Researcher: The target is a STAS/SEC14 domain-containing protein from Mesoflavibacter.

Target sequence: MKVENTNLANQIKDVYVSDSGIFYFLDGIIISEINEGVTYTWDEAQEIIHEALKHYPSGKQICYISNRVNKYSVKPQDWLKFQKGNLKLNGYAIVTEFESSWQSALMEKFFFRFKMERFNDLYEAINWCRLRNQSKYRQFNVG

Starting minibinder: ESEEGREYRNKLRDALEEGMSDHELEFMRNFDKSEYEEEPQAKDASAEFLVRLDNYINGGKTKEDAEKLIDAYVDVIEALQ

Here is the predicted structure of the unmutated complex.
């Protein structure tokens, strides 16, 4: 389900459109919808990281949601370059109905330091992100 | 060992215990080429990682080879940081 087809409009603080896709900034949540056929790399992510830092002050608890409405590729080891930067994530949610998209995302797990989780539903991913950002010990009582 | 290093160690250990597919393991063979094009200091760690990956795959995926692979994986991660 695309963000534009949701009831989230009053929660979206800003929208950023790049050559790679569209990015929605909510309170403590970034949602991406990357364009079909893109290879999303560190070089392409730096533009969005810069924009995100304008919205989220240092110490803000944030999560990132990849809403995979299109088929695209990620360079998984580039997560290591991301982690050297100033934008820190509490969690990384992958929203997809397709097993092939999830299988492709599994390699990112080995380079992404923090919690990564799959969802079939965008609203479930948003709820998961909000609970993580509240710093409560919830959703992670399973070791 | 740092908390960060322990987190990476546990991630790979859990994945190996749950059973990684042949596709996932073959993807890890390409880890080396991507990691040291821009980070020459990781070259030795990546070479060791490939040796340990081969030993794990070809040696029947034993627990002993898994732990050596995990150690090599963490070494690569640390060398790239």

Modeller: Every structure and binding outcome here is a prediction from a modelled interface, not a measurement.

Researcher: The first trial is E4D, in the binder's helix 1. What happens?

Modeller: The starting design has no reliable placement on the target, so E4's contacts are unknown. The variant is predicted to bind more weakly. Its placement is also uncertain, leaving the result unexplained. The start remains our template, the best design so far.

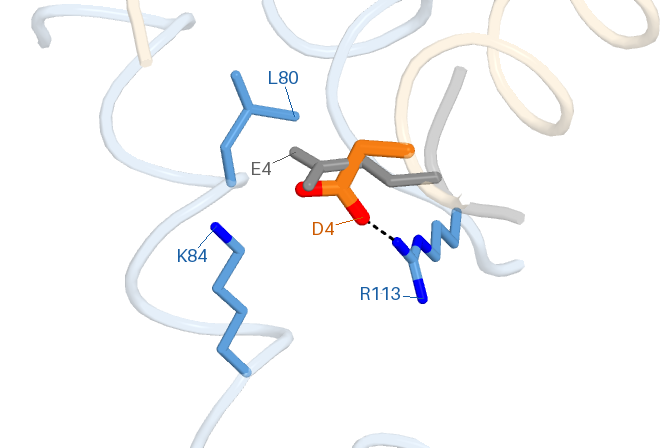
E4D near target L80, K84 and R113, with the old binder overlaid on the new pose, the old side chain gray, the new orange and target residues blue. Dashes in these pictures mark polar contacts in a single prediction; the description keeps to bonds found in a majority of the models.

Researcher: What about E24F in helix 2 with Q81D at the binder's tail?

Modeller: Neither original residue has dependable contacts. The pair is inferior by the score. The complex stays unresolved, and neither substitution can be singled out.

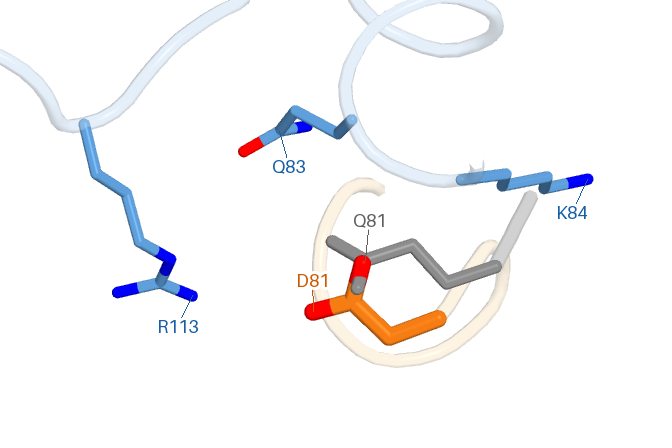
Q81D with target Q83, K84 and R113.

Researcher: And F27L, in helix 2?

Modeller: F27's partners are likewise unknown. Predicted affinity increases, and this becomes the template. The binder now has a defined position, with L27 against target L106. Leucine is hydrophobic but smaller, so it may fit where the rigid ring does not.

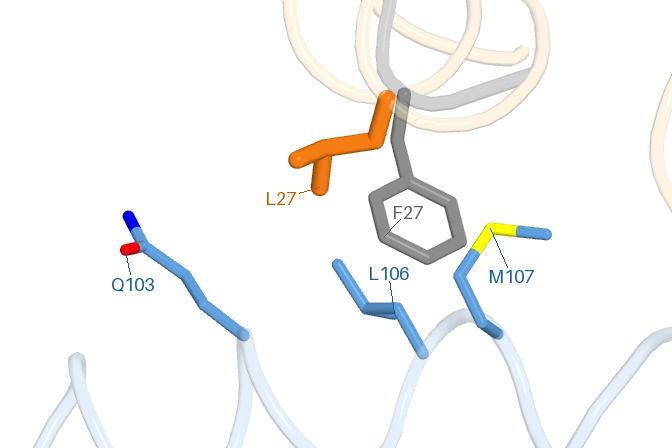
F27L near target Q103, L106 and M107, with the old binder overlaid on the new pose.

Researcher: What does L27R do at the same position?

Modeller: L27 rests against target L106. Arginine is expected to hurt greatly, so leucine stays. The binder can no longer be placed reliably, plausibly because a charged group is costly to bury against a nonpolar surface.

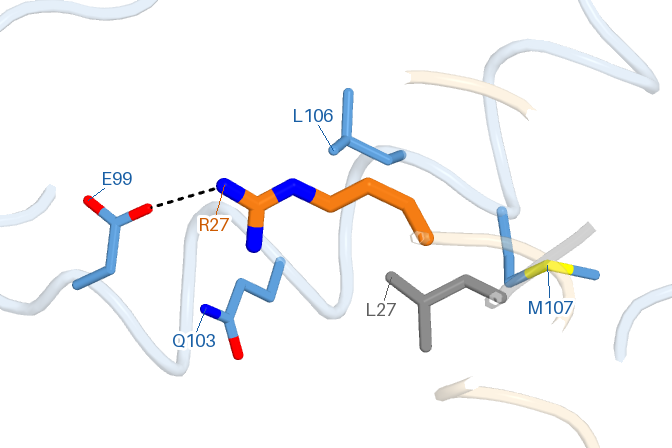
L27R with target E99, Q103, L106 and M107.

Researcher: How does Y73F, in helix 4, fare?

Modeller: Y73 lies against target F110 and hydrogen-bonds to its backbone. The variant is expected to be a weaker binder and is set aside. Its pose is uncertain, but phenylalanine lacks only the hydroxyl, suggesting that the hydrogen bond matters.

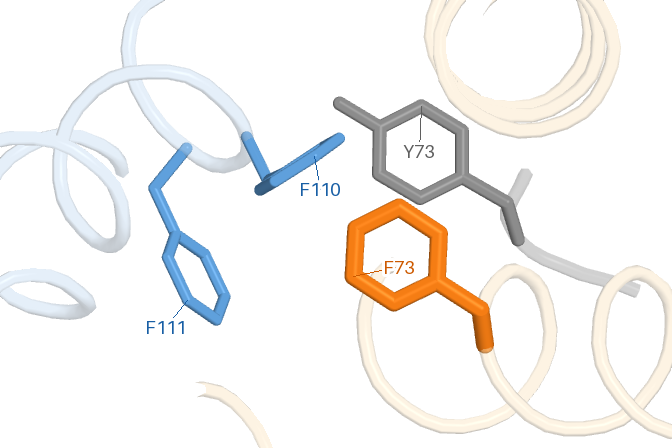
Y73F with target F110 and F111.

Researcher: Suppose helix 2 takes L27Q and M28E together.

Modeller: L27 touches target L106, and M28 touches target F110. Predicted affinity decreases sharply, so both stay. No dependable arrangement emerges. Polar side chains probably cover this greasy patch poorly, though their separate effects are unknown.

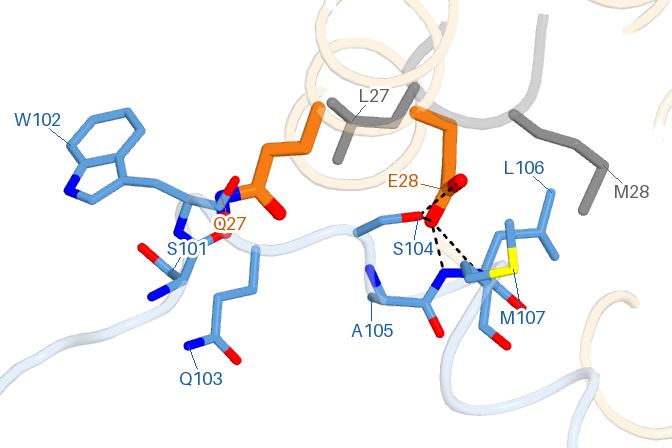
L27Q and M28E beside the target stretch from S101 to M107.

Researcher: What about I77M, in helix 4?

Modeller: I77 sits against target L80 and F111. The variant is inferior by the score and is dropped. It has no trustworthy contacts to explain why, although in this template a flexible methionine may steady the interface less well than branched isoleucine.

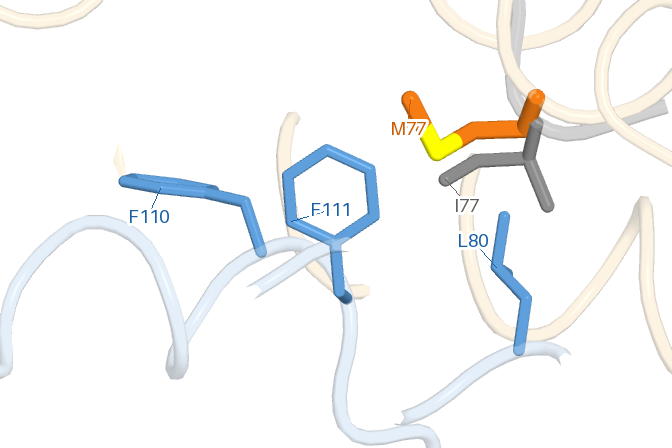
I77M with target L80, F110 and F111.

Researcher: And Y8M, in helix 1?

Modeller: Y8 contacts target L80, F111 and R113, and hydrogen-bonds to the F111 backbone. The variant is predicted to bind far more weakly, leaving the template unchanged. Its placement becomes uncertain. A slender methionine probably cannot replace the ring's broad surface, and it also lacks the hydroxyl.

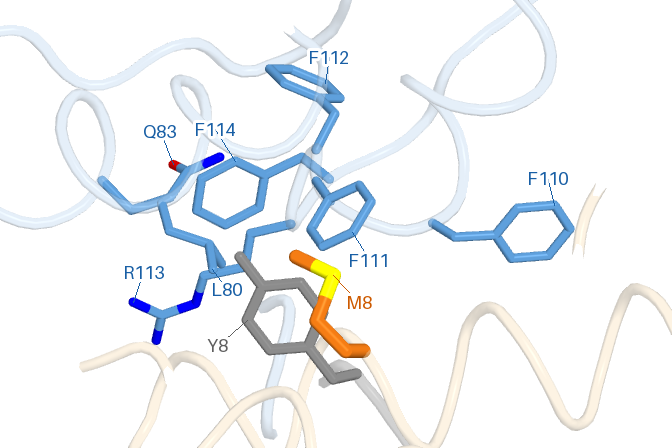
Y8M overlaid on the earlier pose, with target L80, Q83 and F110 through F114.

Researcher: What happens with E35I, in helix 2?

Modeller: E35 hydrogen-bonds to target Q77. The substitution is expected to help and is carried forward. I35 now leans on Q77, while binder E39 hydrogen-bonds to that glutamine and forms a salt bridge with target K75. Binder E24 also reaches target L106, although the tail loses a backbone hydrogen bond to target K84. The gain may come from adding nonpolar contact while a neighbour takes over the polar role.

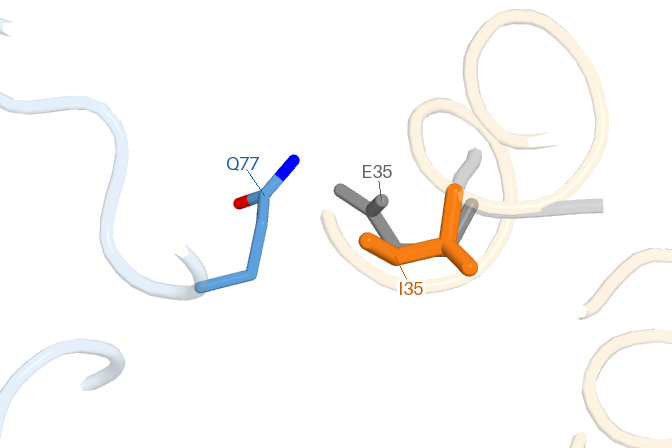
E35I with target Q77.

Researcher: How about E4W with Y73V?

Modeller: E4 touches target R113, and Y73 still meets target F110 and bonds to its backbone. The pair is far inferior by the score and is discarded. No clear binding mode remains. Valine cannot supply tyrosine's reach or hydroxyl, and tryptophan may crowd helix 1's contact, but either could be responsible.

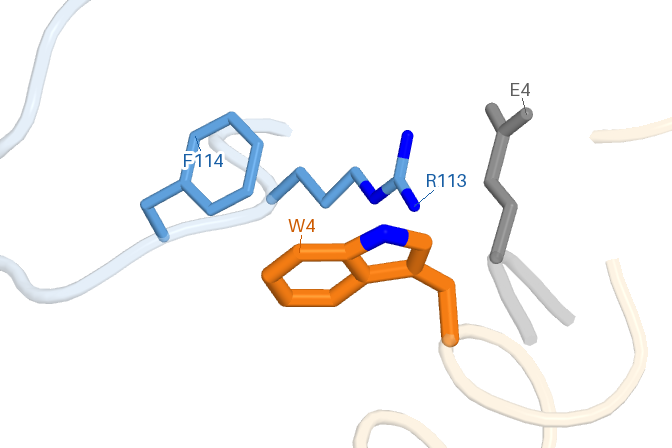
E4W overlaid on the earlier pose, with target R113 and F114.

Researcher: What of K11D in helix 1, with E39D in the loop after helix 2?

Modeller: K11 hydrogen-bonds to the backbone of target F112 and F114 and lies along R113. E39 engages target K75 and Q77. Predicted affinity decreases greatly, so neither substitution is kept. The binder shifts, with D11 forming a salt bridge to target K115 and bonding to the M116 backbone, while D39 has no lasting partner. Binder E7 trades its salt bridge with target R113 for one with R132. These new contacts apparently fail to compensate: aspartate cannot donate lysine's hydrogen bonds and has less reach than glutamate.

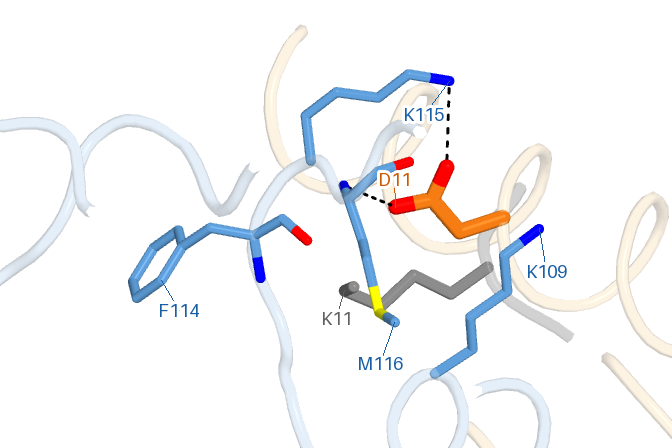
K11D near target K109, F114, K115 and M116, with the old binder overlaid on the new pose.

Researcher: What does F31P do in helix 2?

Modeller: F31 touches target P76, Q77, M107 and F111. The variant is expected to be a much weaker binder and is rejected. P31 makes no consistent contact, the pose moves, and the binder's end loses contact with target L80 and F111. Proline lacks a backbone amide hydrogen and probably distorts the helix.

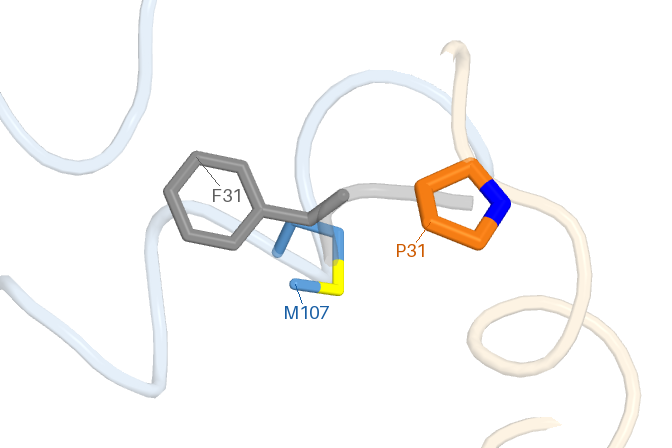
F31P near target M107, with the old binder overlaid on the new pose.

Researcher: And F31T?

Modeller: The same ring is replaced, with its contacts to target P76, Q77, M107 and F111. This variant is predicted to bind more tightly and becomes the template. T31 keeps P76 and F111 as partners. Binder L27 moves from target L106 to M107, binder I35 reaches target F111, and binder E38 pairs with target K75, though helix 1 loses some contact with target R113. A smaller residue that preserves backbone hydrogen bonding may let its neighbours settle closer.

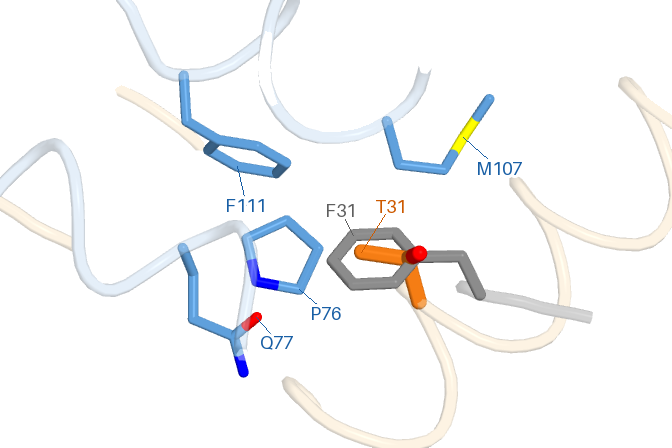
F31T with target P76, Q77, M107 and F111.

Researcher: What about Y8F in helix 1 with D32F in helix 2?

Modeller: Y8 contacts target L80, F111 and R113, and in this template hydrogen-bonds to target Q83. D32 has no regular partner. The pair is superior by the score, and both are carried forward. F8 gives up the hydrogen bond but keeps the other contacts and adds target F110 and F112, while F32 meets target F111. Binder M28 gains target M107, although some outlying contacts go, including binder E4's salt bridge to target R113. Fuller burial of the target's aromatic patch is a likely reason, but neither substitution can take sole credit.

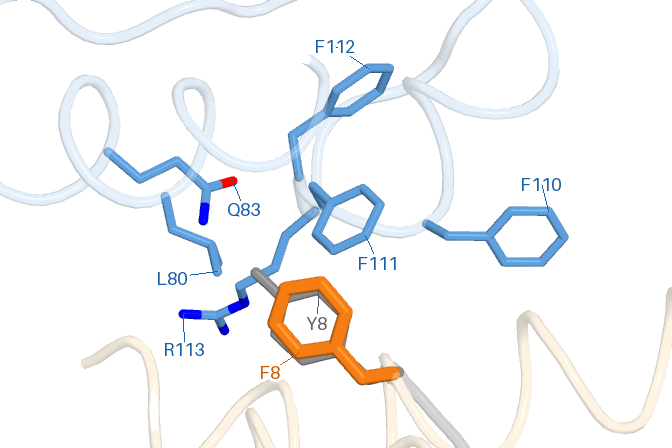
Y8F with target L80, Q83 and F110 through R113.

Researcher: How does I77M fare on this template?

Modeller: I77 still touches target L80 and F111. Predicted affinity is about unchanged, so isoleucine stays. M77 reaches the same partners. Since this substitution is unfavorable on the earlier template, its cost seems to depend on the surrounding interface.

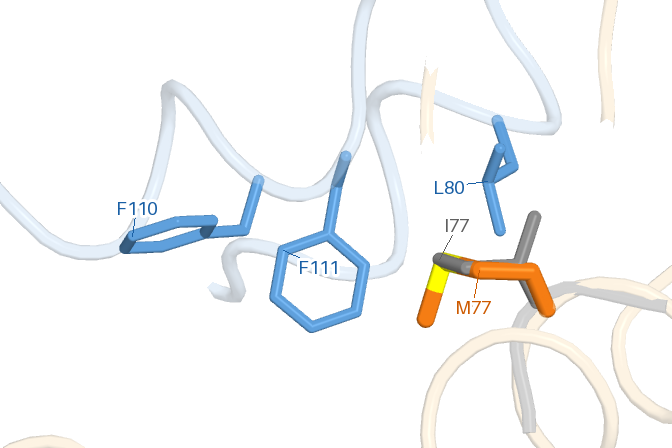
I77M beside target L80, F110 and F111.

Researcher: And L27M, in helix 2?

Modeller: L27 now lies against target M107. The variant is expected to bind about equally well, and leucine is retained. M27 keeps that contact, suggesting that either medium-sized nonpolar side chain suits the site.

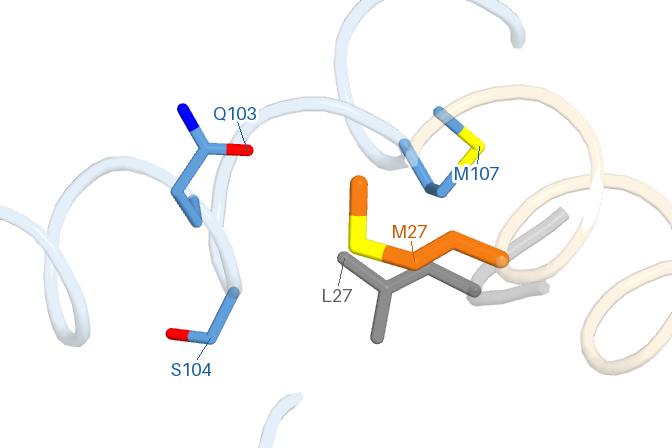
L27M with target Q103, S104 and M107.

Researcher: Which design ranks highest overall?

Modeller: The one carrying Y8F, F27L, F31T, D32F and E35I. It is predicted to bind far more tightly than the start, with a confidently modelled interface.

Its sequence: ESEEGREFRNKLRDALEEGMSDHELELMRNTFKSIYEEEPQAKDASAEFLVRLDNYINGGKTKEDAEKLIDAYVDVIEALQ

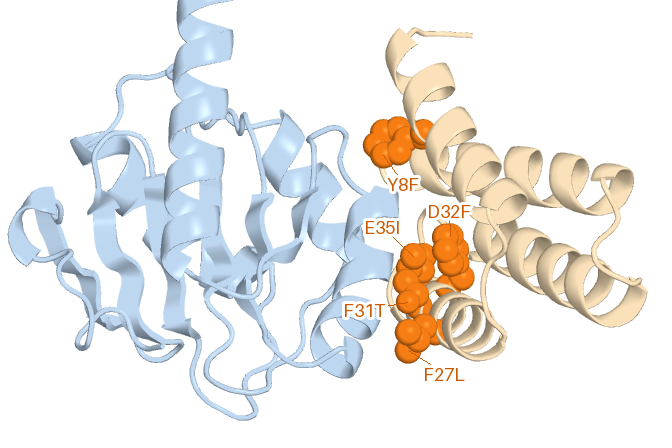
The final complex, with the target pale blue, the binder pale orange and side chains that differ from the start as orange spheres.

Researcher: What does this target want from a binder?

Modeller: The predictions favor hydrophobic cover over target L80, M107, F110 and F111. The binder supplies it through F8, L12 and A15 in helix 1, L27, M28, F32 and I35 in helix 2, and Y73 and I77 in helix 4. The preferred binder side chains are an aromatic ring at 8, leucine or methionine at 27, compact threonine at 31, isoleucine at 35, and tyrosine with its hydroxyl at 73. Phenylalanine at 32 is supported only alongside F8.

Around that core, they favor long polar side chains: binder K11 bonds to the backbone of target K109 and F112, binder E7 pairs with target R113, and binder E38 and E39 pair with target K75. They argue against charge or a bulky ring at 27, proline at 31 and losing the ring at 8. Glutamate at 28 and aspartate at 11 or 39 also look unfavorable, though that evidence comes only from paired substitutions.